# Supplementary Note: Side-Chain Preferences at a Nanobody Interface with NMB1218

## The starting design and its footprint

The target is UPF0250 protein NMB1218, and the sequence shown may be one domain of it. The binder is a nanobody of 116 residues. Both chains are numbered sequentially from their first residue, so the nanobody numbers do not follow an antibody scheme. Every structure and outcome here is computed: it records how a prediction model sees the interface, not what an experiment measures.

Target sequence: MTEQKNKTSLIEFPCTFPLKVMGAVHPEFEQAVLDTVRLHAPDTQAHHITTRPSSKGNYTGATVQVKVENQEQLDNIYRALTSHELVKVVL

Starting nanobody sequence: QVQLVESGGGLVQPRGSLRLSCAASGFTFIFPMVSWYRQAPGKEREMVSTIYILVNLTNYSDSVKGRFTISRDNAKNTVYLHMNSLKPEDTAVYYCNAVGKGGNPWGQGTQVTVSS

Computed backbone of the complex, before any changes:
Amino acid sequence: MTEQKNKTSLIEFPCTFPLKVMGAVHPEFEQAVLDTVRLHAPDTQAHHITTRPSSKGNYTGATVQVKVENQEQLDNIYRALTSHELVKVVL
Amino acid sequence: QVQLVESGGGLVQPRGSLRLSCAASGFTFIFPMVSWYRQAPGKEREMVSTIYILVNLTNYSDSVKGRFTISRDNAKNTVYLHMNSLKPEDTAVYYCNAVGKGGNPWGQGTQVTVSS
């Protein structure tokens, strides 16, 4: 089979991108993620987000299915989420 | 504070190759996104390539697609831009930019000059 190395995959736009976010255990976390993503992808709705606690319960993870048209849009979403106080990391 | 340092620029003949490096210094800090930008004299800064490190995805501007490759060294806090089939139009100062909780740092830039 294919040899495994530190390879990357090409993103092709437009696509639905599974944006993964980890952040605070906080009642407003999911809404904060949604509101922040909607700054650049306003068609994103609550049913596009799923959340789950981390294995130890210290963080909340969210996956947002975001329709992105181009790289600039995706980059802006990464910047906006990373700046939010409830967000620890965007993957 | 994390700092980025670009290196590897220089003068090269058309159709030549260069490898640029963007090294992060400071504490261990995970950057989900690192991009290369370039700015030629009299032009606006433009995106060249982006790597989403934690999910191993990449993208390229149309002007460099097929000629440039962005990559990361697993052992280092370093992102590379491998530039092949260089053209005079690629002459610019190349900057790297990272996105992370510690900020969105930029490097000082490295000059790439492709002789005409």

The nanobody is modelled against three neighbouring parts of the target: an N-terminal stretch from Asn6 to Phe17, a helix carrying Gln71, Leu74, Asp75, Tyr78, Arg79 and Thr82, and the C-terminal end from His84 to Leu91. CDR2 does most of the work on the first. The backbones of binder Asn56 and Thr58 hydrogen-bond with the backbones of target Ser9 and Ile11, while binder Leu57 sits against Ser9, Ile11 and Phe17. Binder Tyr52 reaches the helix, touching Leu74 and Tyr78 and hydrogen-bonding to Asp75. In CDR3, the side chain of binder Lys101 hydrogen-bonds to the backbone of target Thr82, His84 and Val87. CDR1 adds Pro32 and Met33 against Tyr78.

Each mutant below is built on the template, the best design so far, and is compared with it.

## The CDR2 edge and the CDR3 valine

The first mutant carries threonine 58 to leucine and asparagine 59 to phenylalanine in CDR2, with valine 99 to glutamine in CDR3. The modelled interaction gets much weaker, and the template stays as it is. In the template, the Thr58 side chain hydrogen-bonds to the backbone of target Ser9, Asn59 hydrogen-bonds to Gln71, and Val99 rests against Arg79 and Thr82. The model settles on no reliable placement for the mutant, so its new contacts cannot be read. Leucine and phenylalanine cannot form the side-chain hydrogen bonds they replace, which may contribute, but the three mutations are not separated.

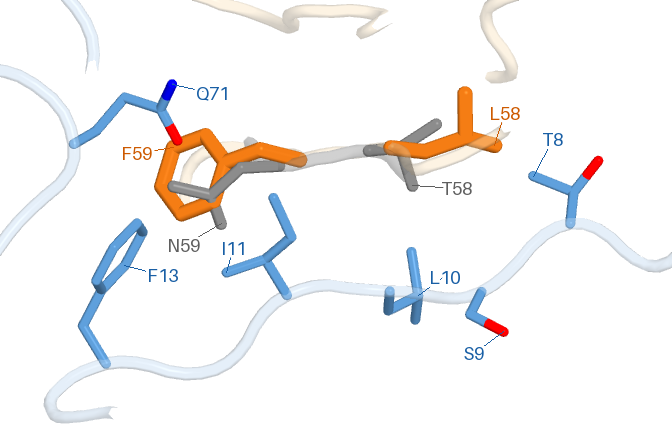
Threonine 58 to leucine and asparagine 59 to phenylalanine near target Ser9, Ile11, Phe13 and Gln71, with the old side chains gray, the new ones orange and the target's residues blue. Only one of the repeated predictions is pictured each time, with dashes for its possible hydrogen bonds; the text counts only contacts that most of the models share.

The next mutant has a single mutation, valine 99 to leucine. The modelled interaction gets stronger, and this mutant becomes the template. Val99 touches target Arg79 and Thr82; Leu99 touches Tyr78 and Arg79 instead. The gain comes despite losses elsewhere, as binder Pro32 leaves Tyr78 and binder Tyr37 loses its hydrogen bond to Arg79. A likely reason is that the larger oily side chain covers more of the tyrosine.

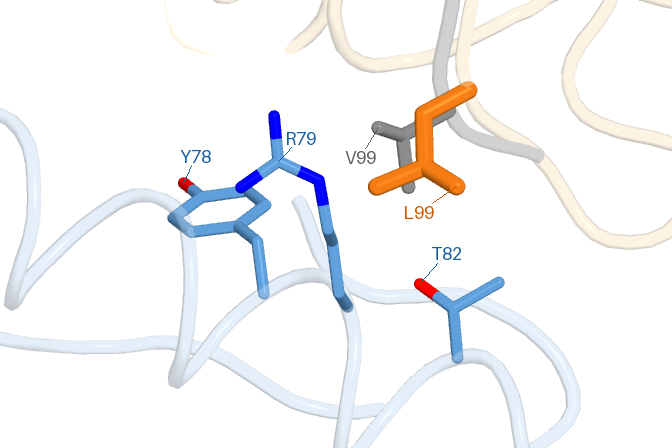
Valine 99 to leucine beside target Tyr78, Arg79 and Thr82.

## The CDR3 lysine and its surroundings

Proline 32 to alanine, leucine 99 to valine and lysine 101 to glutamate come together in the following mutant. It makes the modelled interaction much weaker and is not carried forward. Pro32 now sits against target Val90, Leu99 against Tyr78 and Arg79, and Lys101 keeps its hydrogen bonds to the backbone of Thr82, His84 and Val87. None of this can be traced in the mutant, which has no trustworthy pose. Valine 99 alone is unlikely to be the whole cause, since the starting design has it. The reversed charge at 101 is a plausible contributor.

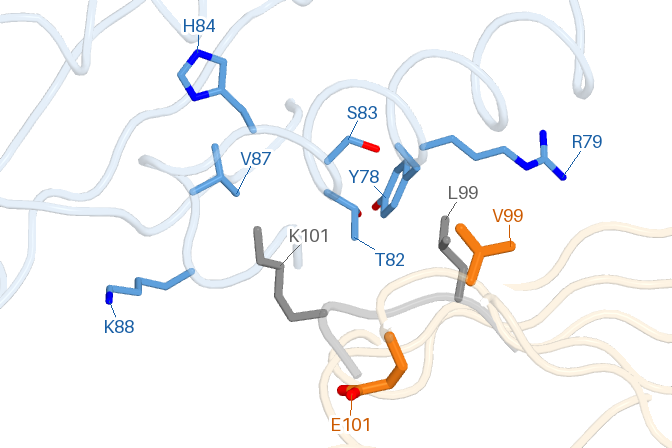
Lysine 101 to glutamate and leucine 99 to valine laid onto the earlier design's pose, near target Tyr78, Arg79, Thr82 and Val87.

Lysine 101 to arginine is then tested alone. The modelled interaction again gets much weaker, so the template keeps its lysine. Here the loss belongs to one mutation. Lys101 hydrogen-bonds to the backbone at three target residues and also touches Thr82 and Lys88, and the model no longer places the arginine version with confidence. Arginine keeps the positive charge, so charge alone does not seem to be enough; its bulkier end group probably fits less well.

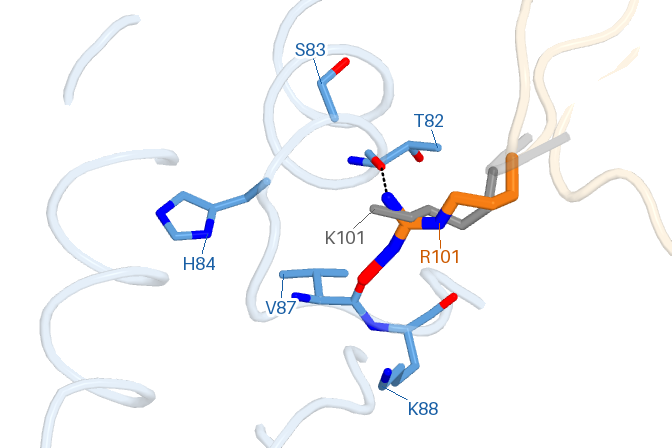
Lysine 101 to arginine near target Thr82, His84, Val87 and Lys88.

The same arginine returns with leucine 57 to isoleucine in CDR2. This mutant is also predicted to bind much more weakly, and the template is unchanged. Leu57 touches target Ser9, Ile11 and Phe17, but how isoleucine would sit there is not resolved. Because arginine 101 is enough by itself to cause a large loss, this result says almost nothing about isoleucine 57.

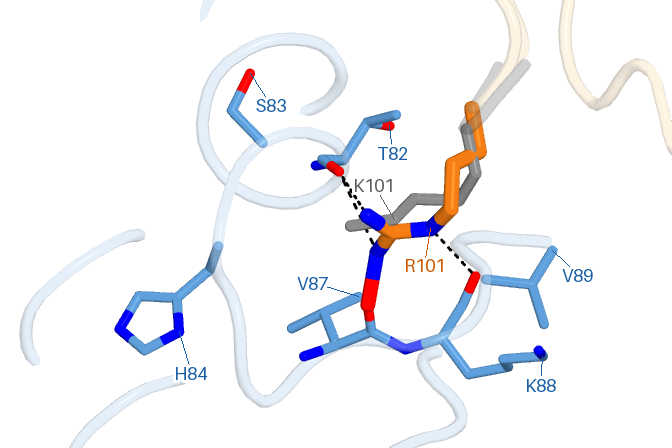
Lysine 101 to arginine near target Thr82, His84, Val87 and Lys88, from the mutant that also changes residue 57.

## The CDR2 core with its CDR1 and CDR3 neighbours

Three positions become valine in the next mutant: tyrosine 52, leucine 57 and leucine 99. The modelled interaction weakens greatly, and the template is kept. Tyr52 touches target Ile11, Leu74 and Tyr78 and hydrogen-bonds to Gln71 and Asp75, while Leu57 and Leu99 fill oily spots nearby. No dependable arrangement replaces these contacts. Valine has neither the ring nor the hydroxyl group of tyrosine, a probable cost at 52, though the shares of the three mutations stay unknown.

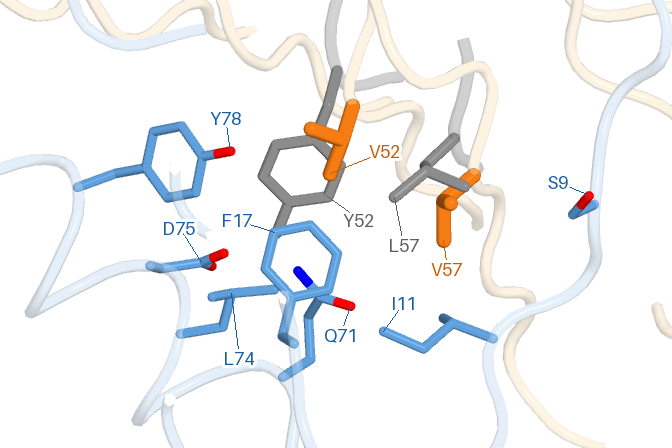
Tyrosine 52 to valine and leucine 57 to valine near target Ile11, Phe17, Gln71, Leu74 and Tyr78.

Tyrosine 52 to phenylalanine, asparagine 56 to serine and lysine 101 to aspartate form another triple mutant. Its modelled interaction is much weaker, leaving the template in place. Phenylalanine keeps the ring of Tyr52 but cannot make the hydrogen bonds to target Gln71 and Asp75. Asn56 touches Thr8 and pairs through its backbone with Ser9. The model commits to no pose, and the switch from positive to negative at 101 may be a major part of the trouble.

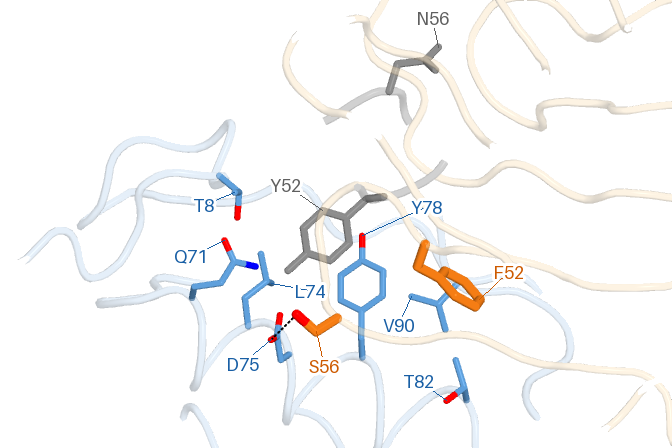
Tyrosine 52 to phenylalanine and asparagine 56 to serine near target Thr8, Gln71, Leu74, Asp75 and Tyr78.

A milder-looking set follows: proline 32 to alanine, valine 55 to isoleucine and glycine 100 to serine. The modelled interaction nevertheless gets much weaker, and the template does not change. Pro32 rests on target Val90, Val55 on Leu91, and Gly100 only grazes Thr82. These modest contacts do not explain so large a loss, and without a reliable pose for the mutant the cause remains open.

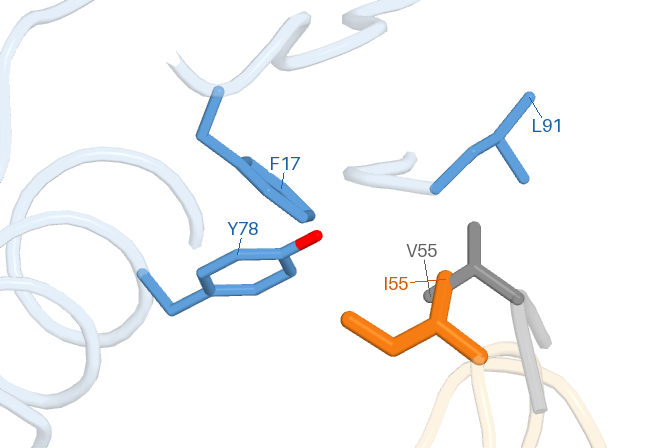
Valine 55 to isoleucine near target Phe17, Tyr78 and Leu91.

## Along CDR2, from residue 50 to the paired edge

Leucine 57 to isoleucine now comes with threonine 58 to isoleucine. This pair makes the modelled interaction stronger and becomes the template. Ile57 keeps its contacts with target Ile11 and Phe17 but leaves Ser9. Ile58 gives up the side-chain hydrogen bond to the backbone of Ser9, stays against Thr8 and adds Leu10, while its backbone still pairs with Ser9 and Ile11. Tyr52 loses its touch on Ile11. The extra oily contact with Leu10 may help, but the two mutations are not tested apart in this background.

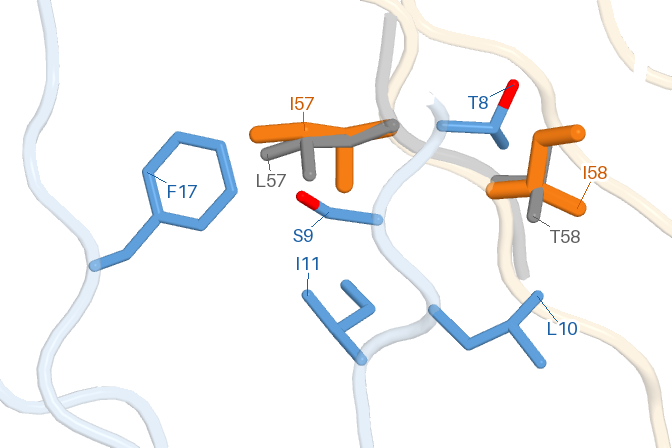
Threonine 58 to isoleucine and leucine 57 to isoleucine near target Thr8, Ser9, Leu10, Ile11 and Phe17.

Threonine 50 to leucine, at the start of CDR2, is a single mutation. The modelled interaction gets much weaker, and threonine stays in the template. Thr50 only brushes target Gln71, so the lost contact is too small to account for the result. One possibility is that the larger, oily leucine is a poor neighbour for polar Gln71, but the model offers no firm pose to confirm it.

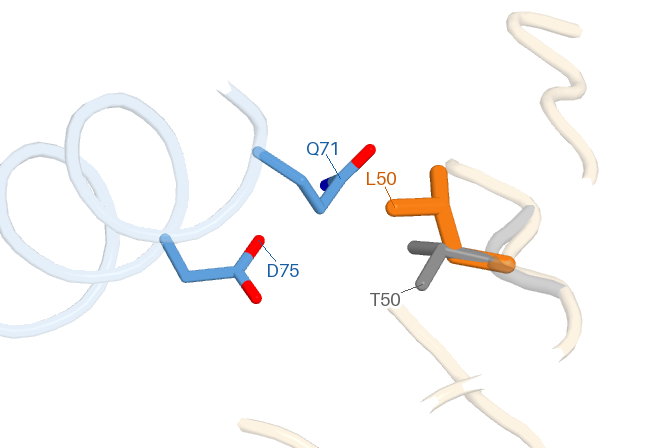
Threonine 50 to leucine laid onto the earlier design's pose, near target Gln71 and Asp75.

## CDR1 and the far end of CDR3

Isoleucine 30 to aspartate, isoleucine 58 to alanine and asparagine 104 to aspartate make up the next mutant. The modelled interaction gets weaker, though not drastically, and the template is retained. Ala58 keeps the backbone pairing with target Ser9 and Ile11 but loses Thr8 and Leu10. Asn104 hydrogen-bonds to Arg79, whereas Asp104 hardly meets it in this pose. Lys101 also leaves Lys88, and Pro32 moves from Val90 to Tyr78. Residue 30 has no steady contact before or after. The smaller side chain at 58 probably costs some oily contact.

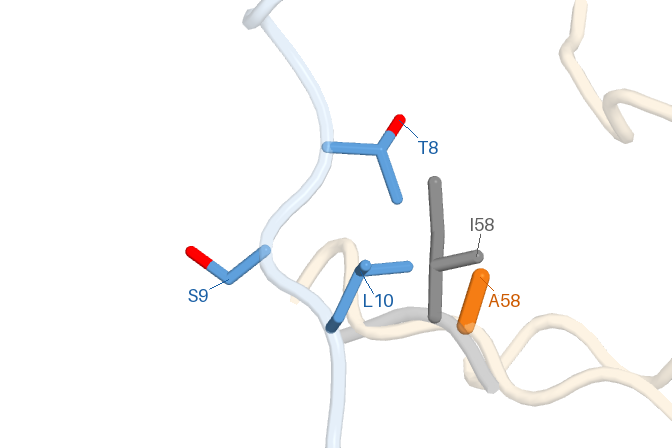
Isoleucine 58 to alanine near target Thr8, Ser9 and Leu10.

Next come tyrosine 52 to serine, isoleucine 58 to serine and asparagine 59 to proline. This mutant has a much weaker modelled interaction and does not replace the template. Tyr52 and Asn59 both hydrogen-bond to target Gln71; Tyr52 also touches Leu74 and Tyr78, and Asn59 touches Ile11. The model cannot place the mutant convincingly. Serine is far too small to cover what tyrosine covers, which likely matters, but the blame cannot be divided.

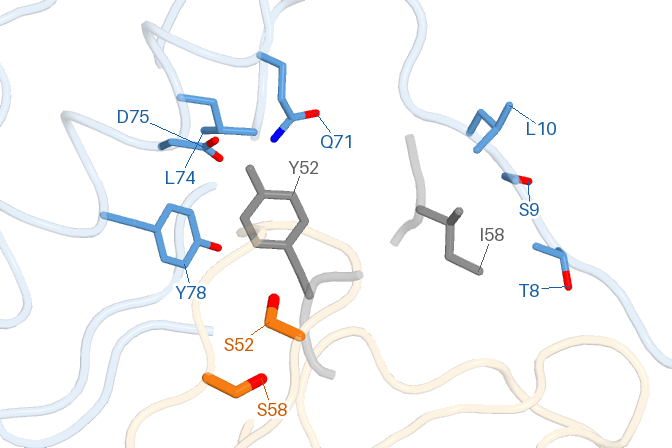
Tyrosine 52 to serine and isoleucine 58 to serine near target Thr8, Leu10, Gln71, Leu74 and Tyr78.

Phenylalanine 29 to serine, proline 32 to serine and asparagine 104 to aspartate are combined in another mutant. The modelled interaction gets stronger, and all three enter the template. Pro32 merely touches target Val90, while the Ser32 side chain hydrogen-bonds to that residue's backbone. Asp104 forms a salt bridge with Arg79 in place of asparagine's hydrogen bond. Met33 and Asn97 also gain contacts with Arg79, and residue 29 has no steady contact either way. Opposite charges at 104 and Arg79 offer a reasonable explanation, although the gain is shared.

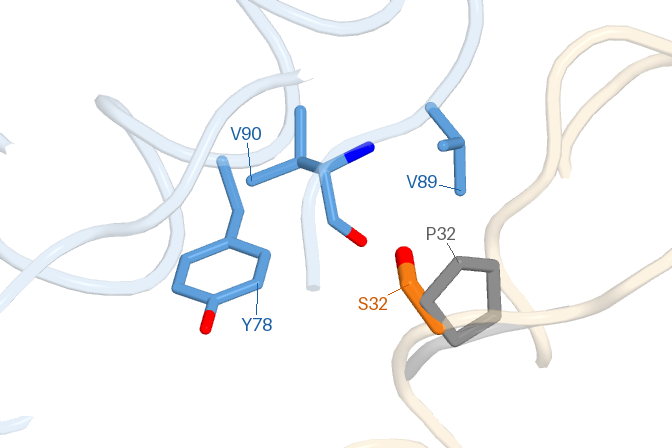
Proline 32 to serine near target Tyr78, Val89 and Val90.

Isoleucine 30 to aspartate and isoleucine 58 to alanine are now tried together on this new template. The modelled interaction gets weaker, by a plain margin, and neither mutation is kept. Ala58 again holds the backbone pairing but drops target Thr8 and Leu10. At the helix, Asn97 and Asp104 both lose their bonds to Arg79, while Met33 gains Tyr78. The loss of the salt bridge fits the weaker prediction, but the contacts do not show which mutation disturbs it.

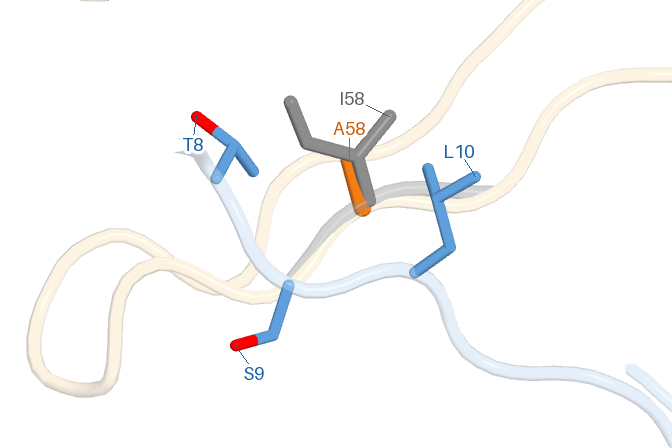
Isoleucine 58 to alanine near target Thr8, Ser9 and Leu10, from the mutant that also changes residue 30.

## CDR2 again, with partners in CDR1 and CDR3

Asparagine 56 to threonine joins aspartate 104 to tyrosine. The modelled interaction becomes much weaker, and the template holds. Thr56 preserves the backbone pairing with target Ser9 and even adds Thr8. Tyr104 lies against Arg79 but has no negative charge with which to form the salt bridge, a likely part of the loss. Around Gln71, Thr50 gains a hydrogen bond while Tyr52 loses one and Asn59 moves off; Met33 also leaves Arg79.

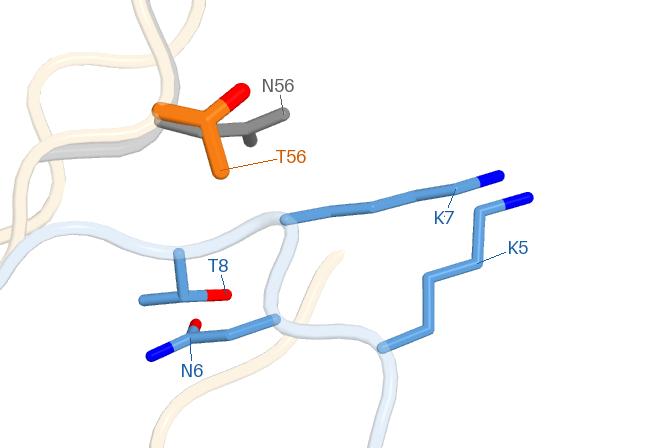
Asparagine 56 to threonine near target Lys5, Asn6, Lys7 and Thr8.

Larger changes arrive with tyrosine 52 to phenylalanine, isoleucine 57 to tryptophan and asparagine 59 to arginine. The outcome is a much weaker modelled interaction, with no change of template. Tyr52 hydrogen-bonds to target Gln71 and Asp75, Ile57 sits against Ile11 and Phe17, and Asn59 bonds to Gln71. No pose is reliable enough to show what replaces them. Tryptophan is much larger than isoleucine and may not fit the same space, but the mutations are not isolated.

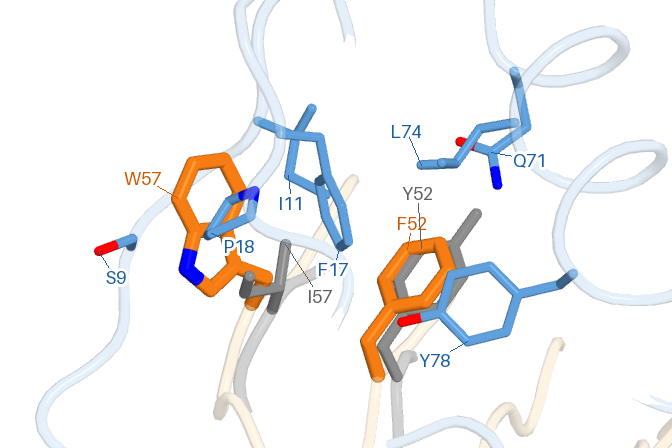
Tyrosine 52 to phenylalanine and isoleucine 57 to tryptophan near target Ile11, Phe17, Gln71, Leu74 and Tyr78.

Methionine 33 to isoleucine, valine 55 to threonine and isoleucine 57 to leucine form the next mutant. The modelled interaction gets much weaker, so the template remains. Ile33 touches target Tyr78 but not Asp75 or Arg79, Thr55 still meets Leu91, and Leu57 regains Ser9. Thr50 and Tyr52 gain contacts, whereas Met47, Asn59 and Asn97 each lose one. This mixed exchange does not explain the size of the drop.

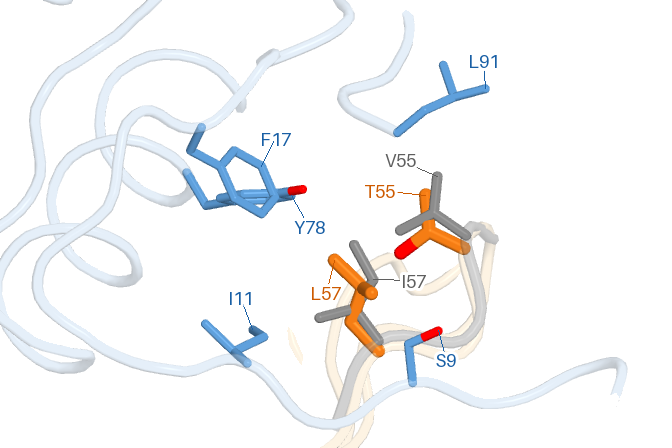
Isoleucine 57 to leucine and valine 55 to threonine near target Ser9, Ile11, Phe17 and Leu91.

Isoleucine 53 to proline, isoleucine 58 to alanine and glycine 102 to aspartate are introduced together. The modelled interaction gets stronger, and the mutant becomes the template. Ala58 loses target Thr8 and Leu10 yet keeps both backbone partners. Residues 53 and 102 have no steady contact before or after. Ser32 gains Val90, Met33 gains Tyr78 and Thr50 gains Gln71, while Asn59 no longer rests against Gln71. Alanine 58 also appears in two weaker mutants, both with aspartate 30, so its own effect is uncertain and the source of this gain is unclear.

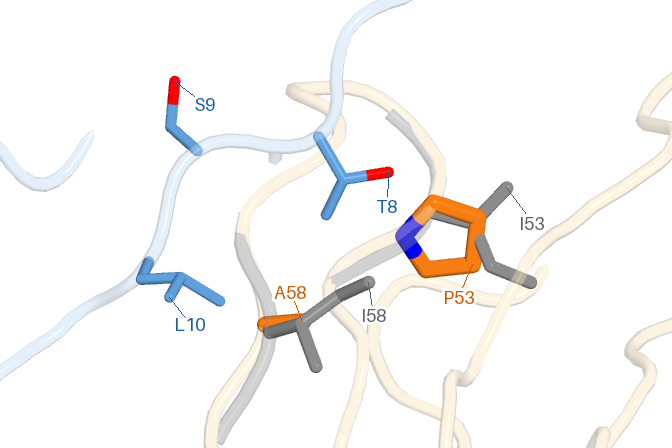
Isoleucine 58 to alanine and isoleucine 53 to proline near target Thr8, Ser9 and Leu10.

Tyrosine 52 to phenylalanine, leucine 54 to isoleucine and isoleucine 57 to leucine are the mutations in the last mutant. It has a much weaker modelled interaction, and the template stands. Tyr52 hydrogen-bonds to target Gln71, which phenylalanine cannot do, and this may contribute. Leu54 rests on Leu91, and Ile57 on Ile11 and Phe17. The model gives no confident view of the changed side chains.

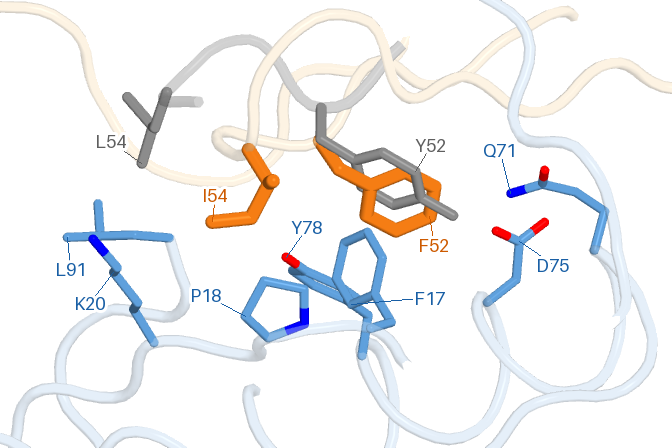
Tyrosine 52 to phenylalanine and leucine 54 to isoleucine near target Phe17, Gln71, Asp75, Tyr78 and Leu91.

The best design overall is therefore the template that gained proline 53, alanine 58 and aspartate 102. It also carries serine 29, serine 32, isoleucine 57, leucine 99 and aspartate 104, and its modelled interaction is much stronger than that of the starting design.

Final nanobody sequence: QVQLVESGGGLVQPRGSLRLSCAASGFTSIFSMVSWYRQAPGKEREMVSTIYPLVNIANYSDSVKGRFTISRDNAKNTVYLHMNSLKPEDTAVYYCNALGKDGDPWGQGTQVTVSS

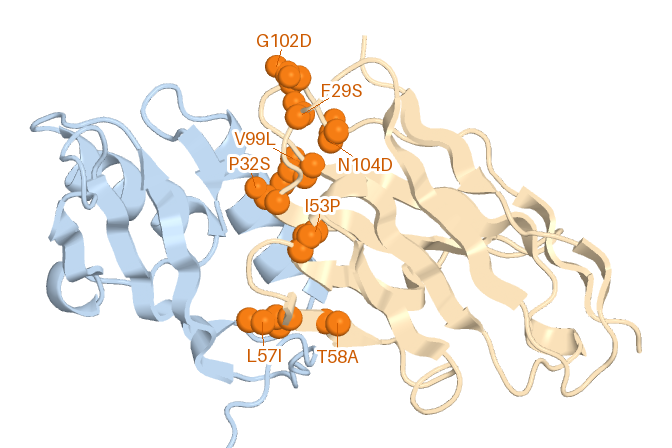
The whole final complex, with the target pale blue, the binder pale orange and the side chains that differ from the start shown as orange spheres.

## What this target wants from a binder

The predictions favor a binder that grips the target's helix and its C-terminal end with CDR3 while pairing CDR2 with the N-terminal stretch. The clearest lessons come from single mutations. Position 101 favors lysine, whose side chain bonds to the backbone of target Thr82, His84 and Val87; even arginine is predicted to be much worse. Position 99 favors leucine over valine, beside Tyr78 and Arg79. Position 50 favors threonine over leucine, for reasons the contacts leave open.

Other lessons rest on combined mutations and deserve more caution. Near target Arg79, an acid at position 104 looks useful when it forms the salt bridge, but aspartate there does not guarantee one. Serine 32 belongs to a favorable set and bonds to the backbone of Val90. Tyrosine 52 offers both a ring and a hydroxyl group to the helix, and every mutant that replaces it is much weaker, always with other changes present. Asparagine 59, which bonds to Gln71, shows the same pattern.

Position 57 calls for an oily side chain against Ile11 and Phe17. Leucine and isoleucine both appear in templates, while valine and tryptophan occur only in weaker combinations. At position 58 the backbone pairing with Ser9 and Ile11 is the constant feature; threonine, isoleucine and alanine can all keep it, and the best side chain depends on the surroundings. The predictions therefore advise against altering lysine 101, against a large oily residue at 50, and against disturbing several of the central CDR2 contacts at once.